Mutations in a minibinder against an Acinetobacter LprI-like protein

The target is the lysozyme inhibitor LprI-like N-terminal domain-containing protein from Acinetobacter.

Target sequence: MMKYLTNLIFYAFLSTSICSIAYAKCNQTDQLQTYSCMEQQLKTDKVKMNKIYQRIYQQYDAKNKALLEKAQKAWLSYRDAQCTELTGSLYYGAMGLASGFAHLDCEMNATQFRLKELTSLLEGQ

Starting binder sequence: VEKYFEKFKVLFQEFLNSVKETASVLNPQKREVFLILAKYVKMIIENLYRELVSAVAKGESEEKLDEISQKLDKLLAEYAEIAEEFLQ

Predicted starting complex, target first:
Amino acid sequence: MMKYLTNLIFYAFLSTSICSIAYAKCNQTDQLQTYSCMEQQLKTDKVKMNKIYQRIYQQYDAKNKALLEKAQKAWLSYRDAQCTELTGSLYYGAMGLASGFAHLDCEMNATQFRLKELTSLLEGQ
Amino acid sequence: VEKYFEKFKVLFQEFLNSVKETASVLNPQKREVFLILAKYVKMIIENLYRELVSAVAKGESEEKLDEISQKLDKLLAEYAEIAEEFLQ
Repeated sequence: MMKYLTNLIFYAFLSTSICSIAYAKCNQTDQLQTYSCMEQQLKTDKVKMNKIYQRIYQQYDAKNKALLEKAQKAWLSYRDAQCTELTGSLYYGAMGLASGFAHLDCEMNATQFRLKELTSLLEGQ
Repeated sequence: VEKYFEKFKVLFQEFLNSVKETASVLNPQKREVFLILAKYVKMIIENLYRELVSAVAKGESEEKLDEISQKLDKLLAEYAEIAEEFLQ
């Protein structure tokens, strides 16, 4: 049995997985530090989303500004219902950081998808 | 040196098996939250493995390698405790 070959296969498998996660910038090695990194990434993503929204808003005429505002308000309501209300209802008090990770994961996914949608609107113009 | 890599391999496989077994008995709502936890614990294990590879490549002391190994033990102990809470 080749110990080095087994280690190389295991390392290659983990490296491939890490490459798939390369767009996440959180390299911390404990749960609390990882949670804090994700909080900061979510904040950054929200700022980016708002900047793209403002750029679209400035380009649109009055009719399309109103439609964009309506769409964004509906999206904010959806995000809050999904990530705060529904995910919060699934929380069970003291489950350590599991409930916190679930909330952040929900908001990060929603924000990243919205960012993609708004970017397409900006580039489509 | 090799003992540290073997430990990671064994414990990572045990972690994956634990995730599969625990998820299989949870209701859908608990399963979703549990799998999100498992996703991030897996990511932290991968970060620790990178730290181990880097430490070995740099020729760091066995004390440093023990430190990394102990972080893995602590992480998996914390995971196991939370996983038990999901099963209650």

All structures and changes in binding described here are computed predictions, not laboratory measurements.

The first variant carries Asn47Glu, in helix 2 of the binder. The starting design has no reliable placement on the target, so Asn47 has no assignable partners. With this mutation, predicted affinity falls. The variant cannot be placed reliably either, which leaves the loss unexplained.

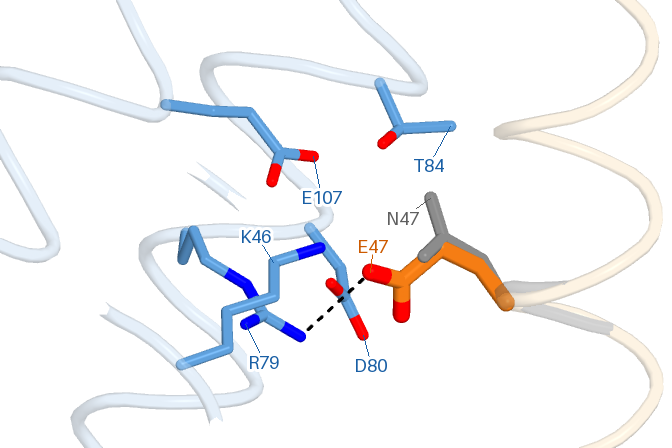
Asn47Glu near target Lys46, Arg79 and Asp80, with the old binder laid onto the new pose, the old side chain gray, the new one orange and target residues blue. These views use one predicted model apiece and draw its polar contacts as dashes; the text goes by what most predictions agree on, which may be fewer bonds.

Glu2Lys/Asn47Ala reverses a charge in helix 1 and trims the same helix 2 asparagine, neither with known contacts. The pair is predicted to underperform the running best, still the starting design. The docking remains uncertain, and the two effects cannot be separated.

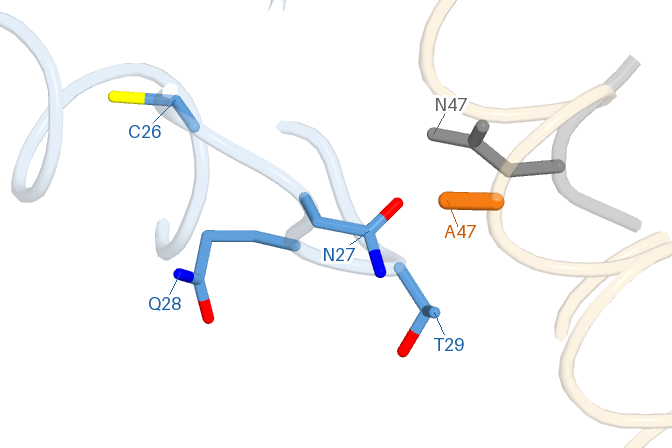
Asn47Ala beside target Cys26, Asn27, Gln28 and Thr29.

Tyr40Arg/Glu46Asp replaces an aromatic ring and shortens an acid in helix 2, again with no dependable contacts to go on. Predicted binding after these mutations is weaker. No trustworthy complex emerges to say why.

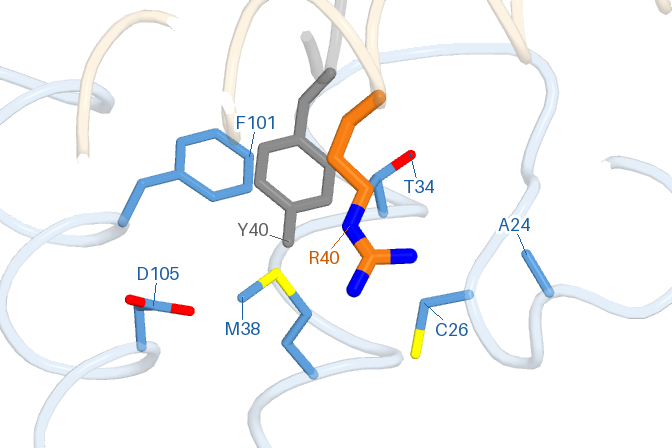
Tyr40Arg with target Thr34, Met38, Phe101 and Asp105.

Met43Gln/Leu48Ile changes two hydrophobic residues of helix 2 whose partners are likewise undefined. The double mutation boosts predicted affinity and becomes the running best. The binder now takes a definite position, with Gln43 against target Ile21 and Ile48 against target Thr29. Either the polar amide or the β-branched side chain could be helping the helix settle.

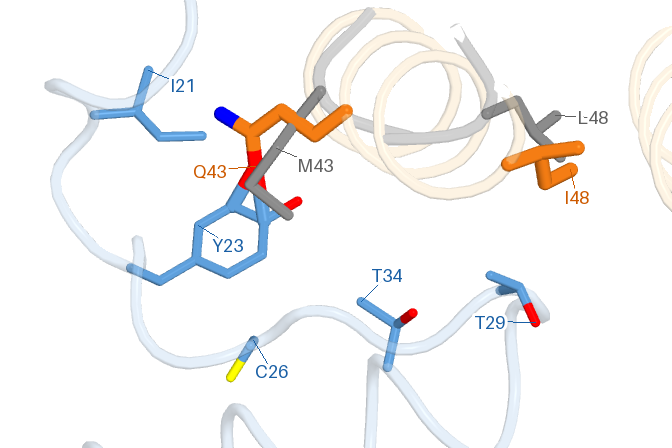
Met43Gln/Leu48Ile with target Ile21, Tyr23, Cys26, Thr29 and Thr34.

On that background, Leu37Tyr replaces a helix 2 leucine that rests on target Phe101. It is expected to strengthen the complex greatly, and is carried forward into the running best. The tyrosine keeps that contact, extends to target Ala98 and Gln31, and hydrogen-bonds to the glutamine. A ring with a polar tip probably suits this partly hydrophobic, partly polar site.

The surrounding interface adjusts too. Binder Lys74 gains a salt bridge to target Asp30, although binder Glu78 also comes close to that acid. Binder Ile36, Ile44 and Ile82 lose their respective contacts with target Phe101, Asp30 and Met95.

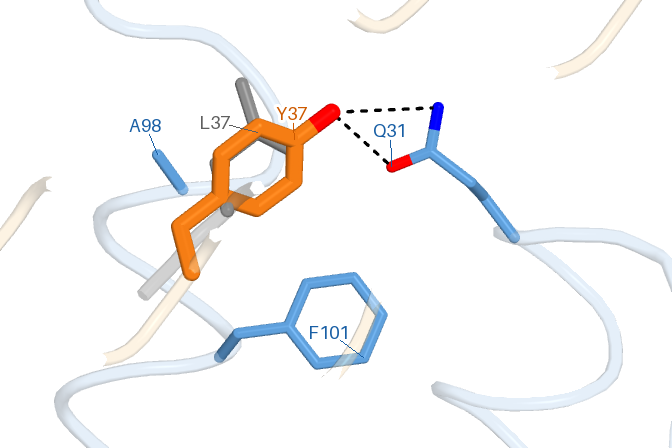
Leu37Tyr with target Gln31, Ala98 and Phe101.

Val33Lys/Ile44Lys puts two positive charges into helix 2, where Val33 lies against target Tyr91 and Ile44 sits among target Thr29, Gln31 and Thr34. Computed affinity worsens sharply, and the binder no longer docks convincingly. Burying charge where aliphatic groups fitted is a likely cost, though either lysine could be responsible.

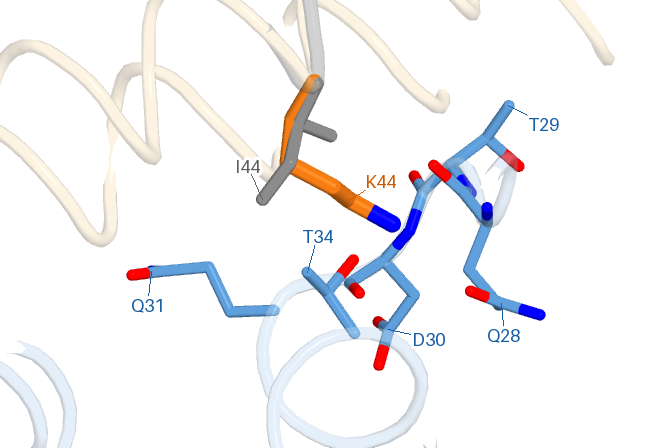
Ile44Lys near target Thr29, Gln31 and Thr34, with the variant laid onto the earlier design's pose.

Glu78Ile removes the helix 3 glutamate that lies near the like charge of target Asp30 and hydrogen-bonds to target Gln31. With this change, modelled affinity falls. The isoleucine only grazes the glutamine, and while binder Ile44 picks up contact with target Asp30, the salt bridge from binder Lys74 disappears. The lost polar interactions seem to outweigh any relief from repulsion.

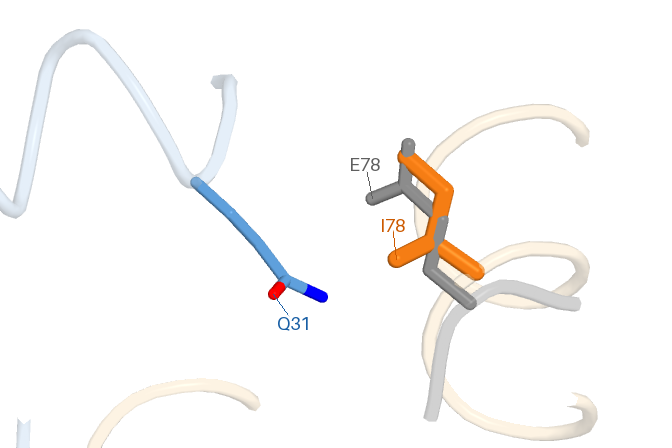
Glu78Ile beside target Gln31.

Leu75Tyr enlarges another helix 3 residue in contact with target Gln31. This variant is predicted to underperform the running best by a wide margin, and it has no dependable binding mode. There may simply be too little room for a rigid ring where the leucine fits.

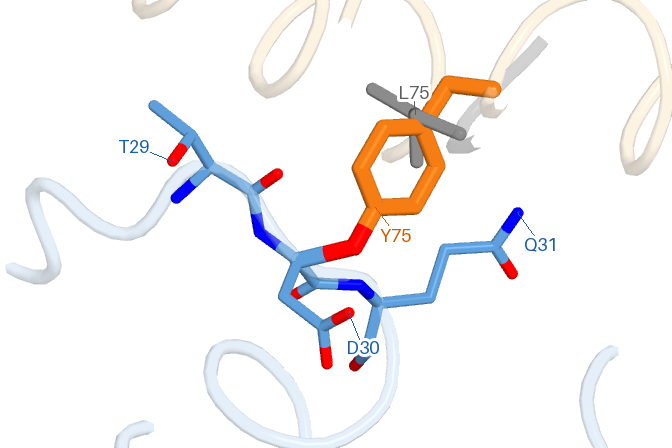
Leu75Tyr with target Thr29, Asp30 and Gln31.

In helix 1, Lys9Ile replaces a lysine that just brushes target Asn7 and Phe10. Predicted binding afterwards is about the same, so the mutation is not kept. The isoleucine finds no lasting partner, which suggests a peripheral position.

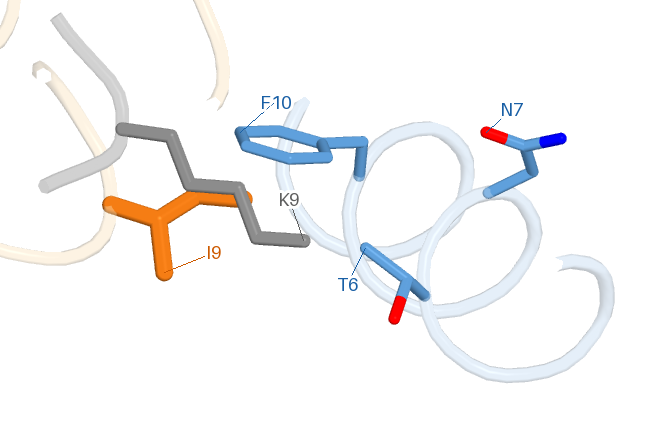
Lys9Ile with target Thr6, Asn7 and Phe10.

Glu46Met alters a helix 2 residue that leans on target Ser17 and hydrogen-bonds to it. The mutation essentially spares predicted affinity, and the running best stands. Methionine lies against target Leu14 instead, perhaps trading a polar contact for a hydrophobic one of similar worth.

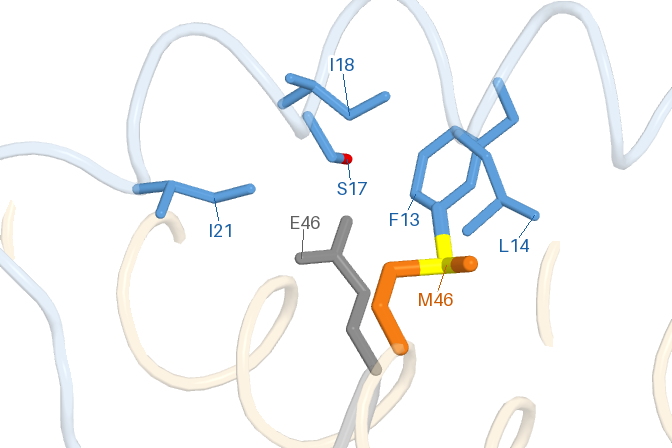
Glu46Met with target Phe13, Leu14, Ser17 and Ile18.

Tyr37Met puts a flexible thioether in place of the binder ring that spans target Gln31, Ala98 and Phe101. It is expected to weaken the complex severely. Of those partners methionine retains only the alanine, and the hydrogen bond is gone, while binder Ile44 regains contact with target Asp30. Since leucine and methionine both fall far short of tyrosine, hydrophobicity alone appears insufficient here, though the roles of ring and hydroxyl are not separated.

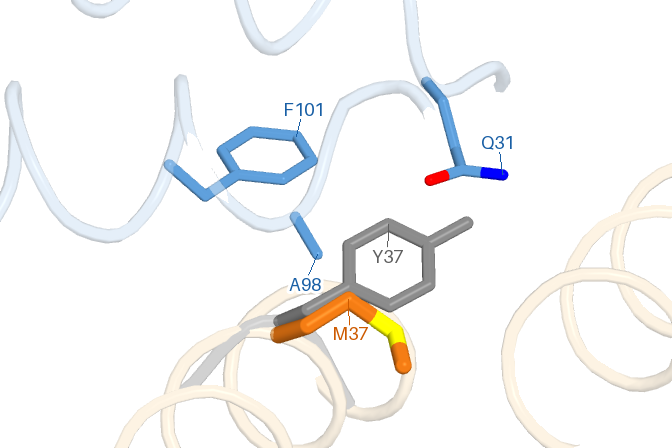
Tyr37Met with target Gln31, Ala98 and Phe101.

Glu46Lys reverses the charge of the binder residue that hydrogen-bonds to target Ser17. Computed affinity is roughly maintained, and the glutamate stays in the running best. Like methionine, lysine settles against target Leu14. With acidic, neutral and basic long side chains faring alike, charge probably matters little at this position.

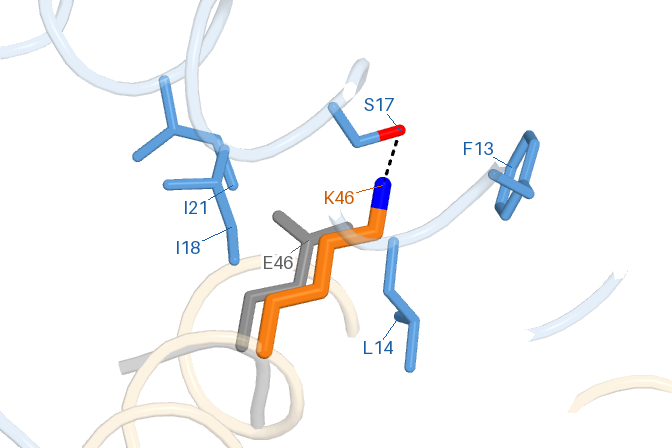
Glu46Lys with target Phe13, Leu14, Ser17 and Ile18.

Tyr40His shrinks a helix 2 ring that nestles against target Met38, Phe101 and Asp105 and hydrogen-bonds to the aspartate. With this mutation, predicted affinity drops. Histidine still hydrogen-bonds to the aspartate and meets the methionine and phenylalanine, and it adds packing and a hydrogen bond with target Tyr23. The contacts therefore explain little, although the smaller ring no longer packs against target Asp105 and may fill the site less well.

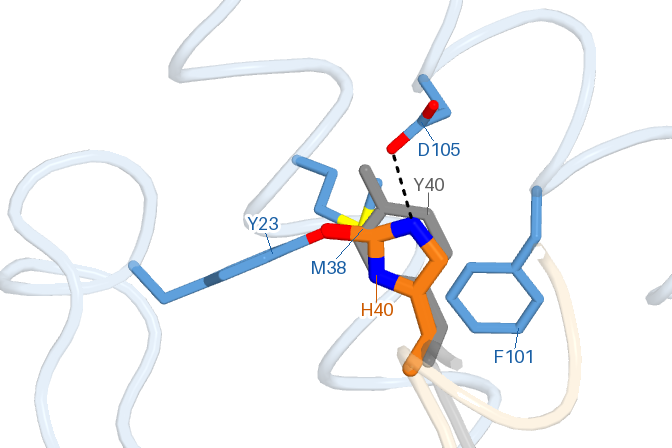
Tyr40His with target Tyr23, Met38, Phe101 and Asp105.

Further along helix 2, Tyr49Gln removes a ring that rests on target Leu14. The variant roughly matches the running best in predicted binding and is not adopted. Glutamine makes no persistent contact with the target, so this tyrosine's packing looks dispensable.

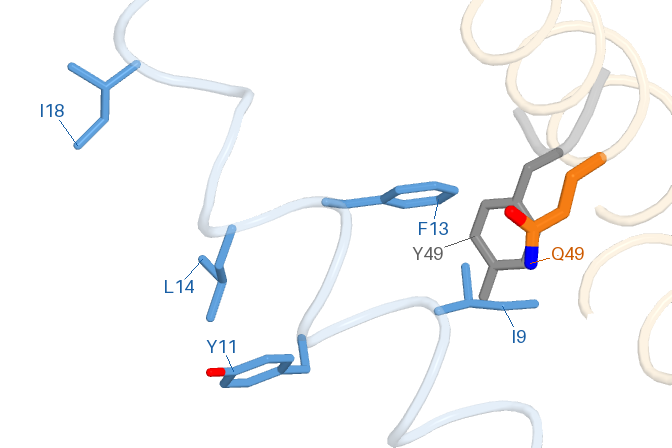
Tyr49Gln with target Tyr11, Phe13, Leu14 and Ile18.

Ile44Val/Phe86Arg shortens the helix 2 isoleucine lying against target Thr29, Gln31 and Thr34, and replaces a helix 3 phenylalanine covering target Met95 and Ala98. Modelled binding after the pair is weaker. Binder Val44 keeps both threonines but exchanges target Gln31 for Asp30, and binder Arg86 has no stable partner. Target Gln31 also packs against binder Glu78 in place of Tyr37. Lost hydrophobic cover and rearrangement around the glutamine are both plausible causes.

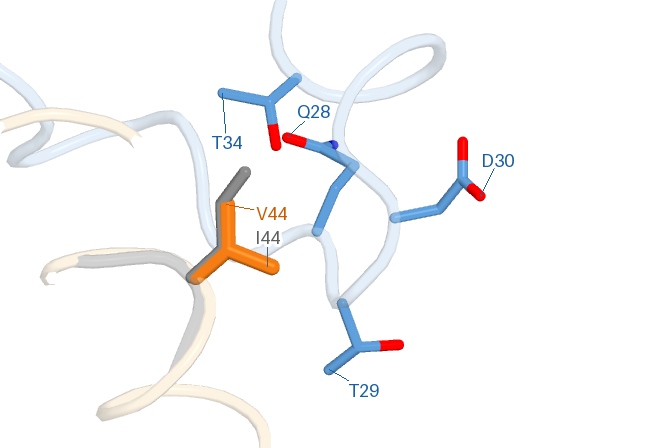
Ile44Val near target Gln28, Thr29, Asp30 and Thr34, with the old binder laid onto the new pose.

Lys39Glu reverses the charge of a helix 2 lysine that forms a salt bridge with target Asp105. The mutation badly compromises predicted affinity. The glutamate makes only glancing contact with target Tyr23, and the binder shifts, bringing its Lys30 against target Tyr91. Most likely an anchoring attraction has been replaced by repulsion between two acids.

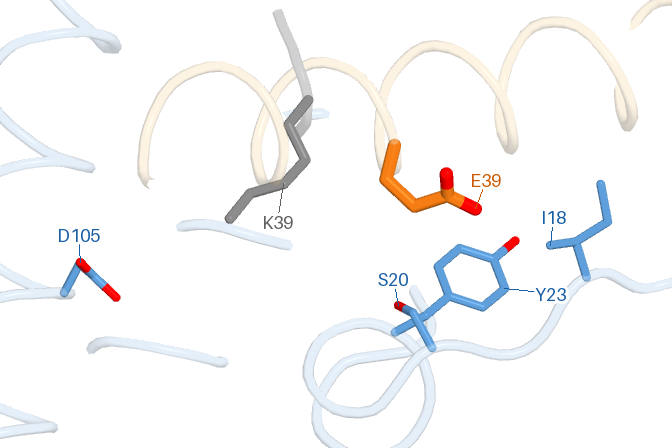
Lys39Glu with target Ile18, Ser20, Tyr23 and Asp105.

Ile36Lys/Ile44Lys changes two helix 2 isoleucines, the first touching target Ala102 and Asp105, the second target Thr29, Gln31 and Thr34. The pair is expected to weaken the complex greatly, and no reliable placement survives. Nearby target acids apparently do not compensate for putting lysines into packed positions. Both variants containing Ile44Lys behave this way, which makes it a suspect, but it is not tested alone.

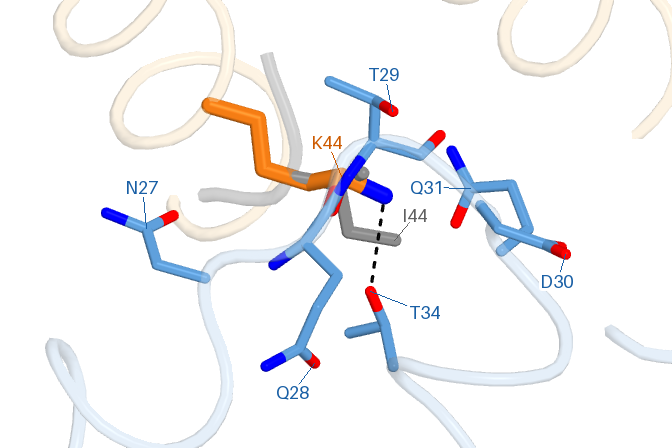
Ile44Lys with target Thr29, Asp30, Gln31 and Thr34.

Ile36Thr/Gln43Met makes the binder residue facing target Ala102 and Asp105 smaller and more polar, and restores methionine at binder position 43, where glutamine now has no consistent target contact. Computed affinity worsens. The threonine keeps the aspartate but loses the alanine, while the methionine reaches target Met38. Poorer packing at position 36 could account for this, but so could undoing Met43Gln.

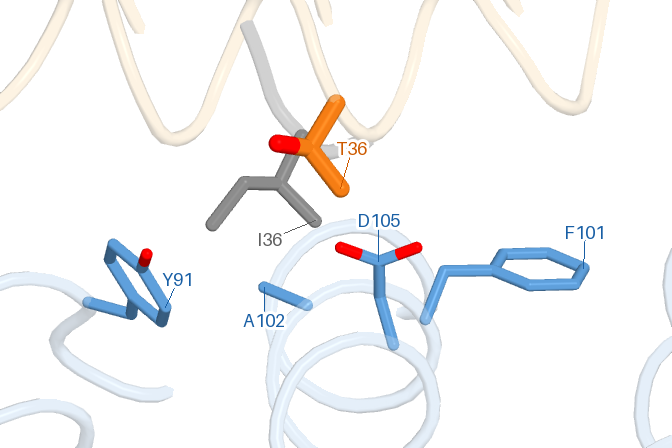
Ile36Thr with target Tyr91, Phe101, Ala102 and Asp105.

Leu16Trp enlarges a helix 1 residue that has no regular partner on the target. With this mutation, predicted affinity holds about steady, and the running best is unchanged. The indole does reach target Phe13, but extra contact there seems to add little.

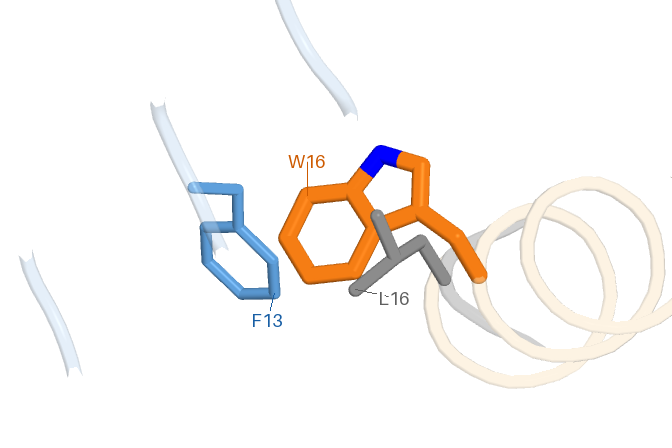
Leu16Trp beside target Phe13.

The best design overall carries Leu37Tyr/Met43Gln/Leu48Ile. It is predicted to bind far better than the starting design, with a confidently modelled interface.

Its sequence: VEKYFEKFKVLFQEFLNSVKETASVLNPQKREVFLIYAKYVKQIIENIYRELVSAVAKGESEEKLDEISQKLDKLLAEYAEIAEEFLQ

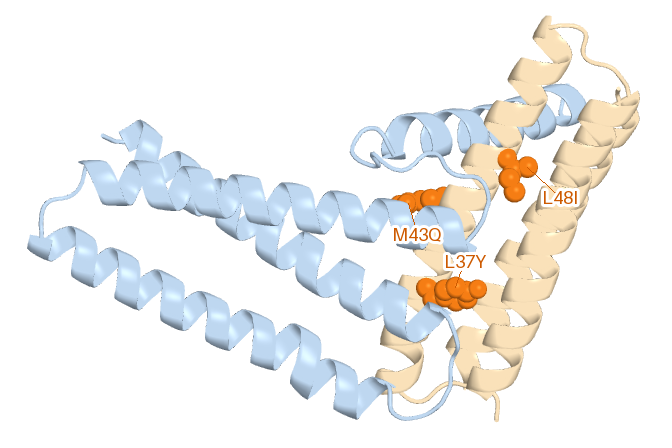
The whole final complex, with the target pale blue, the binder pale orange and the Leu37Tyr/Met43Gln/Leu48Ile side chains as orange spheres.

The predictions favor a binder that engages this target mainly through helix 2. Single mutations give the clearest evidence for three of its positions: tyrosine at 37, packing against target Ala98 and Phe101 while hydrogen-bonding to target Gln31; lysine at 39, pairing with target Asp105; and tyrosine at 40, against target Met38, Phe101 and Asp105. Around them, the preference appears to be for branched aliphatic residues, namely binder Val33, Ile36 and Ile44, although that rests on double mutations. Binder Gln43 and Ile48 are likewise supported only in combination.

In helix 3, the predictions favor leucine at 75 and glutamate at 78 against target Gln31, the glutamate despite the nearby target Asp30, which pairs with binder Lys74. Binder Phe86 may provide useful cover for target Met95 and Ala98. Binder positions 9, 16, 46 and 49, which face the target's N-terminal helical region, tolerate the single mutations tried without gaining from them. The changes the predictions argue against are an acid at 39, leucine or methionine at 37, histidine at 40, a bulky ring at 75, isoleucine at 78, and lysines in place of the packed aliphatic residues of helix 2.